Designing a minibinder for a FeoA-like protein

The target is the ferrous iron transporter FeoA-like domain-containing protein from Planctomycetota.

Target sequence: MNGTGDGTRIPLTQLLRGQRAVIDAESLTTLSEADRGLLRAMGVHESCELKVCKAGAPCIIEVERTRVGLCGSVASKVLVKPCDGCPAA

Starting binder sequence: PLLIEISGLKVVPVELENGQKVYIIVKKSKDAEKEFKEIAKEFIKIFKEEGDEKAAKEAKKKIKKGLKALLKQ

Backbone model:
Amino acid sequence: MNGTGDGTRIPLTQLLRGQRAVIDAESLTTLSEADRGLLRAMGVHESCELKVCKAGAPCIIEVERTRVGLCGSVASKVLVKPCDGCPAA
Amino acid sequence: PLLIEISGLKVVPVELENGQKVYIIVKKSKDAEKEFKEIAKEFIKIFKEEGDEKAAKEAKKKIKKGLKALLKQ
């Protein structure tokens, strides 16, 4: 059963606590090149999986051993692909 | 402890002794201090909820230093 999940991206602020999502090449296109470079330096890059530690605005995500807290105006510009098969919590 | 300013953003990096990295990202605005404090409180809450009191104390101290750096701009 082939879903259409690879075309669905939502703002980071819409994820729920404990939810996981994937960042890909299109996830960061709404950010400037400087902002994209900054996120990459922090380990937030294409193909990484994130977990929401604090939902909404502000938003806190975790990528590997890095946790990033984002004010709402920044978090809403990061579009991510939810892991629809990811278990809750 | 480097403050990074790019495209109207301020980024405060914090590295804990256990190797965890924390970044607090706020918009460069008059509300930056308020937004930073809100995010900082959420981080401390998370560490306490995880039962990592040492990380919570260390983060609180280091984030305070980051706030001072952010405000000296």
């Amino acid at each position: 059963m082939n879903g259409t999940g690879d075309g669905t991206r939502i703002p980071l602020t819409q994820l729920l606590r404990g939810q996981r999502a994937v960042i890909d090449a299109e996830s960061l296109t709404t950010l400037s090149e400087a902002d994209r470079g900054l996120l990459r330096a922090m380990g937030v890059h294409e193909s990484c999986e994130l977990k929401v530690c604090k939902a909404g605005a502000p938003c806190i995500i975790e990528v590997e051993r890095t946790r990033v807290g984002l004010c709402g105006s920044v978090a809403s510009k990061v579009l991510v692909k939810p892991c629809d098969g990811c278990p809750a919590a | 402890p480097l403050l990074i300013e790019i495209s109207g953003l301020k980024v405060v990096p914090v590295e804990l002794e256990n190797g965890q990295k924390v970044y607090i990202i706020v918009k460069k605005s008059k509300d930056a201090e308020k937004e930073f404090k809100e995010i900082a409180k959420e981080f401390i809450k998370i560490f306490k909820e995880e039962g990592d009191e040492k990380a919570a104390k260390e983060a609180k101290k280091k984030i305070k230093k980051g706030l001072k750096a952010l405000l000296k701009q």

All structures and binding effects described here are computed predictions, not measurements.

1. Binder G19, in the second strand, only grazes target R65, while binder F43, in the first helix, rests against target I60, R67, V68 and G69. What do G19->L and F43->Y do together? Result: The variant ranks lower than the starting design, which remains the baseline. L19 finds no steady partner, and Y43 hydrogen-bonds to the backbone of target R67, V68 and G69 but stops packing against V68. Burying a hydroxyl may cost more than those bonds repay, or position 19 may need glycine's flexibility.

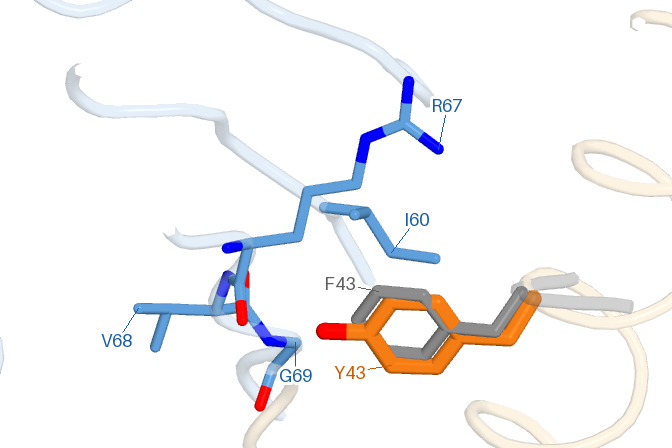
F43->Y beside target I60, R67, V68 and G69, with the old side chain gray, the new one orange and target residues blue. Throughout, dashed lines are the polar contacts of just the one model drawn; the text goes by what most predictions agree on, which may be fewer bonds.

2. Binder F47, in the first helix, lies at the edge of target R67. How does F47->D fare? Result: It ranks lower, even though D47 forms a salt bridge with R67. An exposed charge pair may be poor compensation for an aromatic ring that could be supporting the binder's fold.

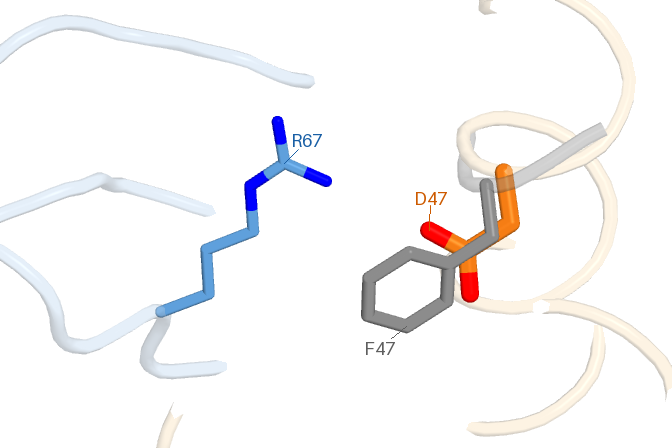
F47->D with target R67.

3. In the same helix, binder E38 brushes target P58 and binder E42 lies against target K54. What follows when E38->L and E42->I make both hydrophobic? Result: The variant ranks level with the baseline. L38 settles against P58 and I42 touches target K54 and I60, while binder I46 loses target C53. The gains and the loss may offset each other.

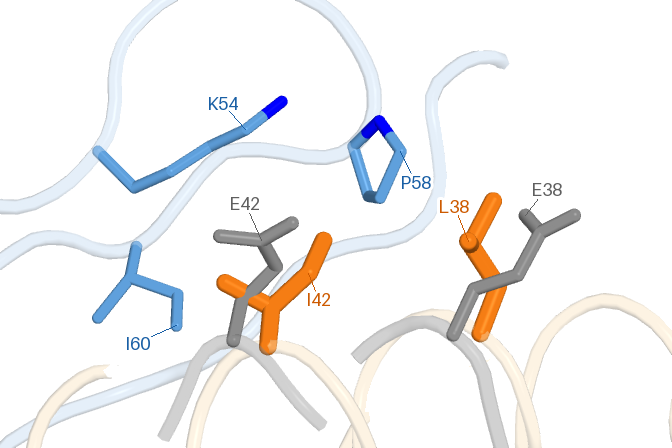
E42->I and E38->L with target K54, P58 and I60.

4. The binder's second strand pairs with a target strand. Binder K21 makes backbone hydrogen bonds with target R65 and R67 and touches T66; binder I25 makes them with target G69 and C71 and touches M42, V68 and L70. What comes of K21->P with I25->V? Result: The ranking hardly moves. Proline, which has no backbone NH, loses the R65 bond, and V25 no longer reaches V68. Binder I6 and Y23 also lose target A34 and V68, respectively. Perhaps in compensation, binder Q20 engages target R65 and R67, and binder V11 reaches target M42.

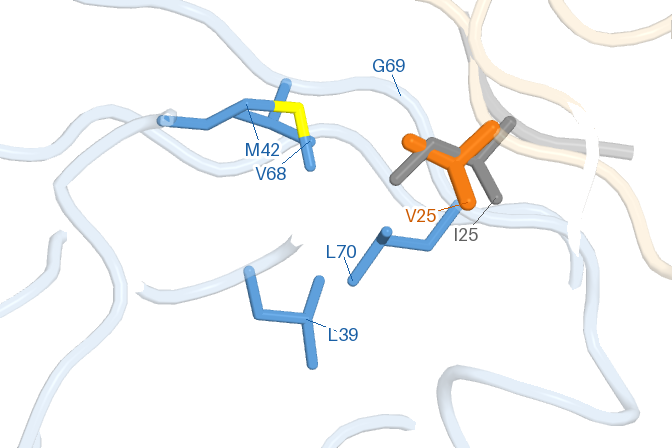
I25->V with target L39, M42, V68, G69 and L70.

5. Binder E42 touches target K54, and binder E49, further along the helix, forms a salt bridge with target R17. How do the aromatic swaps E42->Y and E49->W compare? Result: Neither higher nor lower. Y42 keeps K54 and adds target P58, whereas W49 has no lasting target contact. The salt bridge may be dispensable, or the tyrosine may mask its loss.

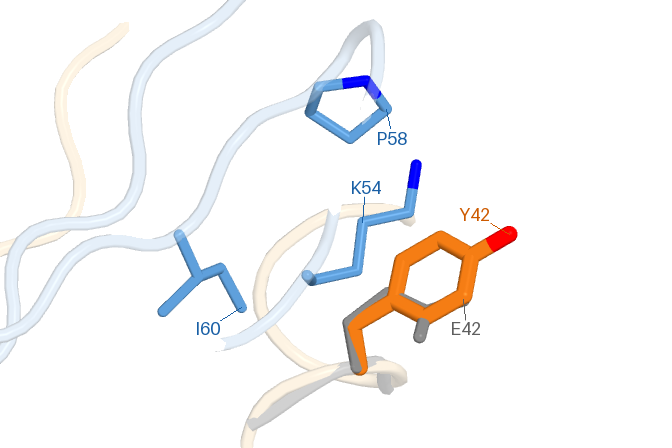
E42->Y with target K54, P58 and I60.

6. Binder K21 pairs with target R65 and R67 and touches T66, while binder E38 skims target P58. What happens with K21->R and E38->R? Result: This variant ranks about the same as the baseline. R21 keeps T66 and the R67 bond but loses the R65 bond. R38 lies against P58 and hydrogen-bonds to the backbone of target A57, a contact that may be too exposed to count for much.

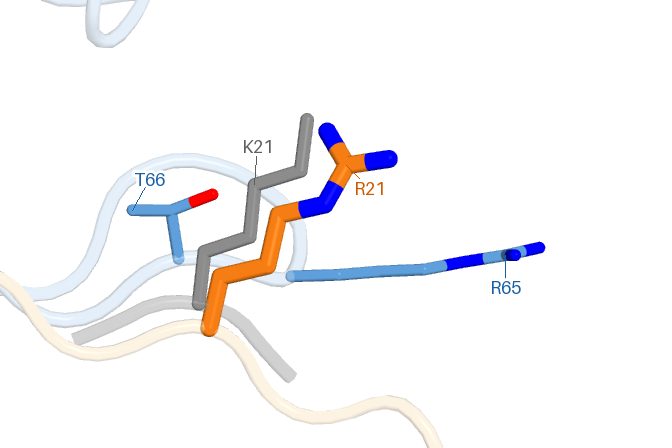
K21->R with target R65 and T66.

7. Binder V11, in the first strand, touches L38 on a target helix. What is the effect of trimming it with V11->A? Result: The rank is essentially unchanged. A11 still reaches target L38, and binder I25 now touches it too, so the hydrophobic patch probably stays covered.

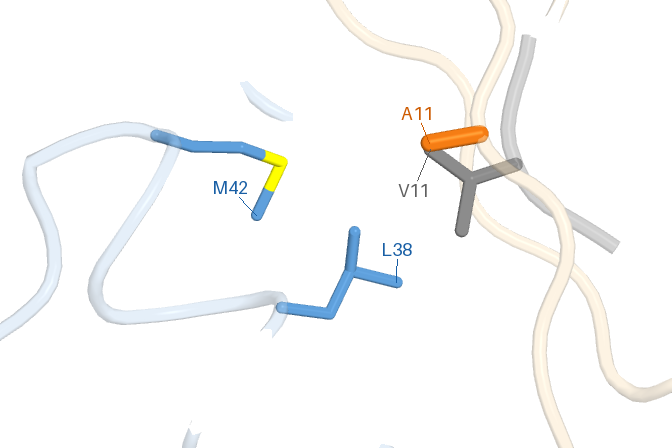
V11->A with target L38 and M42.

8. Binder F43 covers target I60, R67, V68 and G69, and binder E50, also in the first helix, forms a salt bridge with R67. Where do F43->R and E50->D leave the design? Result: It ranks far lower, and the binder can no longer be placed on the target with confidence. There are thus no reliable contacts to read. A positive charge in a largely hydrophobic spot beside R67 is a plausible cause, but the shorter acid at 50 may contribute.

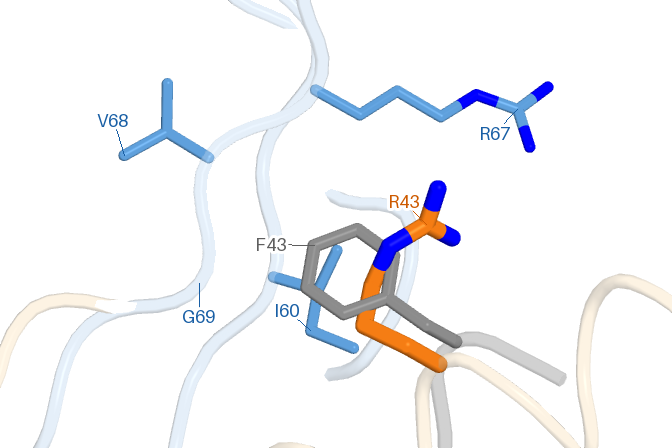
F43->R with target I60, R67, V68 and G69.

9. Binder E49 pairs its negative charge with target R17. What does reversing it with E49->K do? Result: The variant holds level with the baseline, although K49 puts a positive charge near R17. Along with variant 5, this suggests that the salt bridge adds little to predicted binding, perhaps because water screens it.

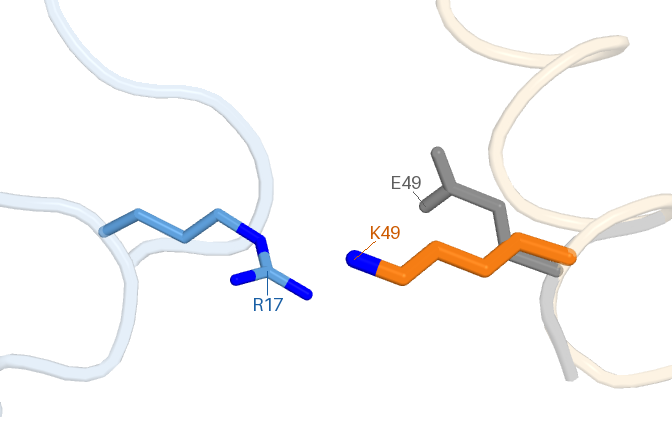
E49->K with target R17.

10. Binder I39, in the first helix, nestles against target P58, G69, L70 and C71, and binder E50 bridges to target R67. How does I39->E with E50->R rank? Result: Lower than the baseline. E39 hydrogen-bonds to the backbone of L70 and C71 but no longer packs against C71. R50 gains a salt bridge with target E62 while sitting near the positive target K51 and R67, and binder Q20 bonds to R67. Burial of an acid, repulsion between like charges, or both could explain the drop.

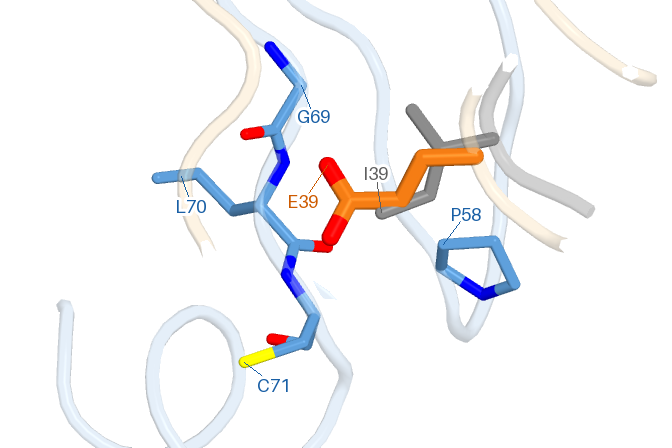
I39->E with target P58, G69, L70 and C71.

11. Binder K21 bonds to target R65 and R67 through its backbone and leans on T66. What difference does K21->L make on its own? Result: Next to none in the ranking. L21 keeps all those contacts, as expected if the position works mainly through its backbone.

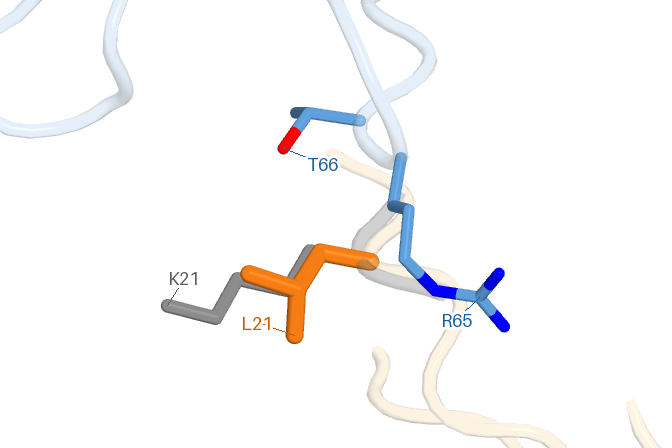
K21->L with target R65 and T66.

12. Binder E42 sits against target K54. What does the flexible, uncharged side chain of E42->M bring? Result: The variant ranks alongside the baseline. M42 of the binder retains K54 and adds target P58. As with isoleucine and tyrosine here, extra contact brings no gain, suggesting a permissive position.

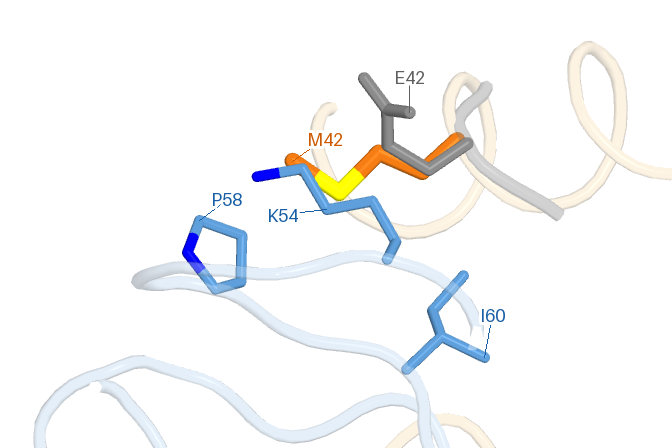
E42->M with target K54, P58 and I60.

13. Binder I6, in a loop, touches A34 and L38 on a target helix. What happens when I6->S makes it small and polar? Result: This variant ranks higher and becomes the baseline, so S6 is carried forward. Serine keeps both contacts, and also touches and hydrogen-bonds to target D35. A short side chain probably lets the loop sit close to the helix, with the hydroxyl suiting the acidic partner.

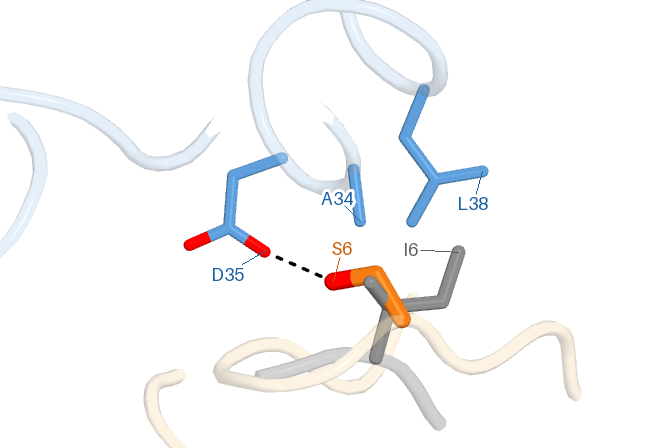
I6->S with target A34, D35 and L38.

14. In that loop, binder G8 makes a backbone hydrogen bond to target D35, while binder K21 still meets target R65, T66 and R67. What is the outcome of G8->A with K21->Q? Result: The variant ranks about even with the new baseline. Q21 preserves the lysine's contacts, whereas A8 loses the bond and only brushes D35. That bond seems expendable here, possibly because S6 also bonds to D35.

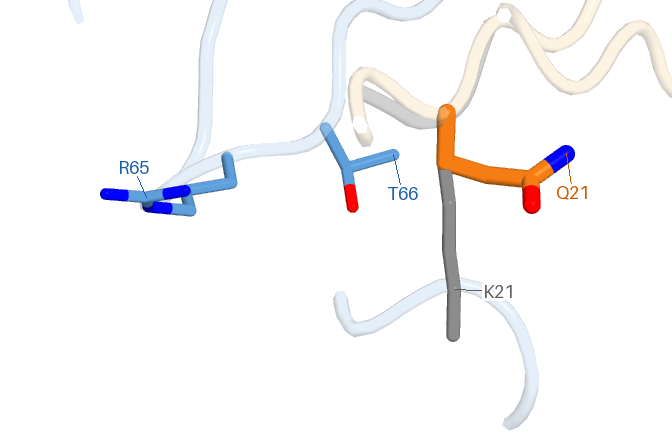
K21->Q with target R65 and T66.

15. Binder N18, in a loop, has a backbone hydrogen bond to target R65, beside the pairing of binder K21 with R65 and R67. How do N18->Q and K21->R fare together? Result: No real shift in rank appears. Q18 merely grazes R65, and R21 keeps the pairing and adds a hydrogen bond to target T66. Binder Y23 loses target V68, and binder I25 loses target M42. These small trades may cancel.

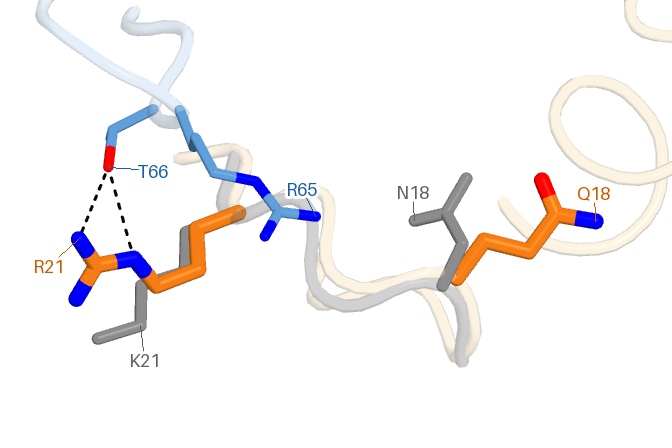
K21->R and N18->Q with target R65 and T66.

16. Binder I25 touches target M42, V68 and L70 and pairs with G69 and C71. Further along the strand, binder K27 sits near the like charge of target K77. What do I25->V and K27->S yield? Result: The pair ranks higher, and both swaps join S6 in the baseline. V25 gives up only V68, S27 lightly touches target C71 and S73, and binder S7 gains a backbone hydrogen bond to target D35. Relief of repulsion is a likely reason, given that I25->V came with no gain in variant 4, but neither swap is tested alone.

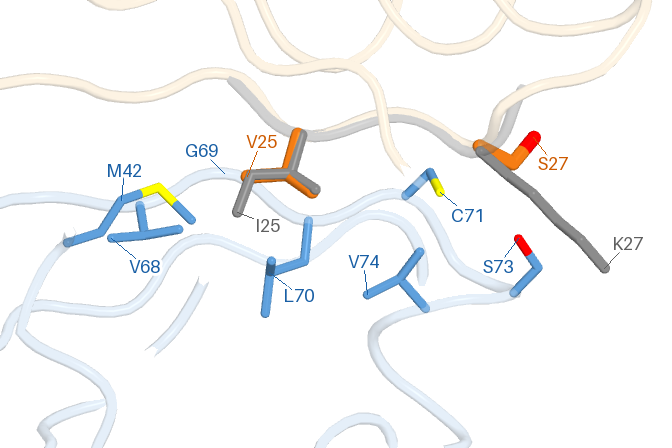
I25->V and K27->S with target M42, V68, G69, L70, C71, S73 and V74.

17. Binder F47 makes only glancing contact with target R67. What does adding a hydroxyl with F47->Y change? Result: The variant and the baseline rank much alike. Y47 stays just as peripheral, and binder Q20 comes to rest against R67. Set beside the aspartate of variant 2, this suggests that keeping the ring matters more than bonding to R67.

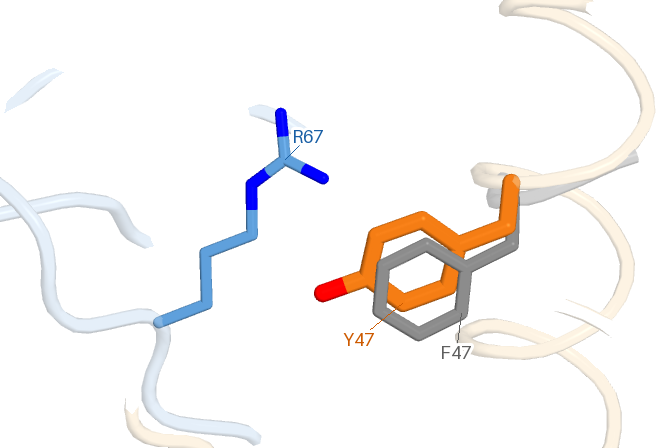
F47->Y with target R67.

18. Binder G8 bonds through its backbone to target D35, and binder V25 touches target M42 and L70 while pairing with G69 and C71. How does the design respond to the bulkier G8->R and V25->W? Result: It ranks far lower, and the baseline stands. W25 keeps those contacts and adds target L38, L39 and V68, but R8 loses its bond and only skims target S32 and D35. Binder S6 loses target A34 and L38, and binder S7 loses a hydrogen bond to target S32. Either large side chain could be pushing the loop off the helix.

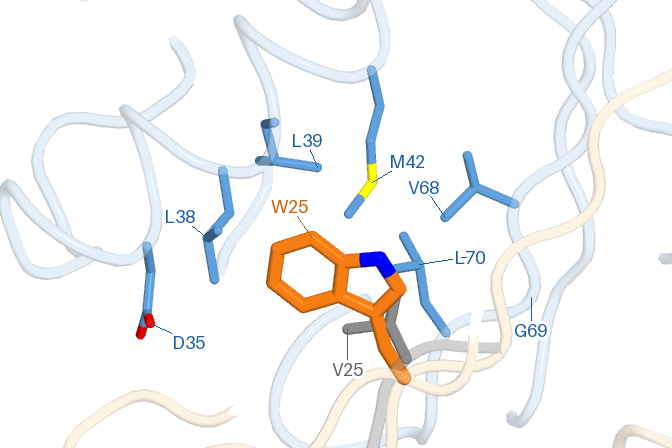
V25->W with target D35, L38, L39, M42, V68, G69 and L70.

The best design overall is variant 16, carrying I6->S, I25->V and K27->S. It ranks far higher than the start, and its interface is predicted with confidence.

Final binder sequence: PLLIESSGLKVVPVELENGQKVYIVVSKSKDAEKEFKEIAKEFIKIFKEEGDEKAAKEAKKKIKKGLKALLKQ

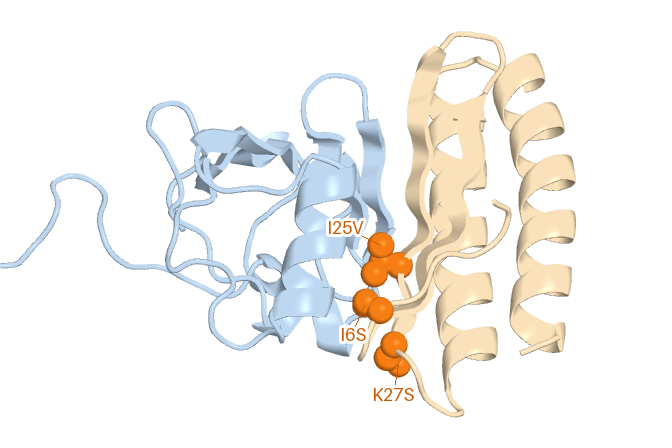
The final complex, with the target pale blue, the binder pale orange and the side chains that differ from the start as orange spheres.

What does this target want from a binder? The predictions favor a strand that pairs, through binder positions 21, 23 and 25, with the backbone of target R65, R67, G69 and C71. Position 21 accepts varied side chains. Binder Y23, never swapped, covers target M42, T66 and V68, and position 25 suits a modest hydrophobic residue such as valine. Nearby, the predictions favor a small, neutral residue at 27 over a lysine facing target K77, though only in combination with V25.

On the binder's helix, they favor keeping hydrophobic I39 and F43 over target P58, I60 and the stretch from R67 to C71, an aromatic ring at 47, and E50 opposite target R67. The evidence for 39, 43 and 50 comes only from paired swaps. Binder positions 38, 42 and 49 are tolerant. In the loop, the predictions favor small residues, with binder S6, S7 and G8 hydrogen-bonding to target D35, while binder I4 and V11 cover target L38.

The predictions weigh against putting charged or more polar groups at binder 39 and 43, an acid at 47, and large side chains at 8 and 25 together. Added contacts alone are a poor guide, since several variants gain hydrogen bonds, salt bridges or packing and still rank lower.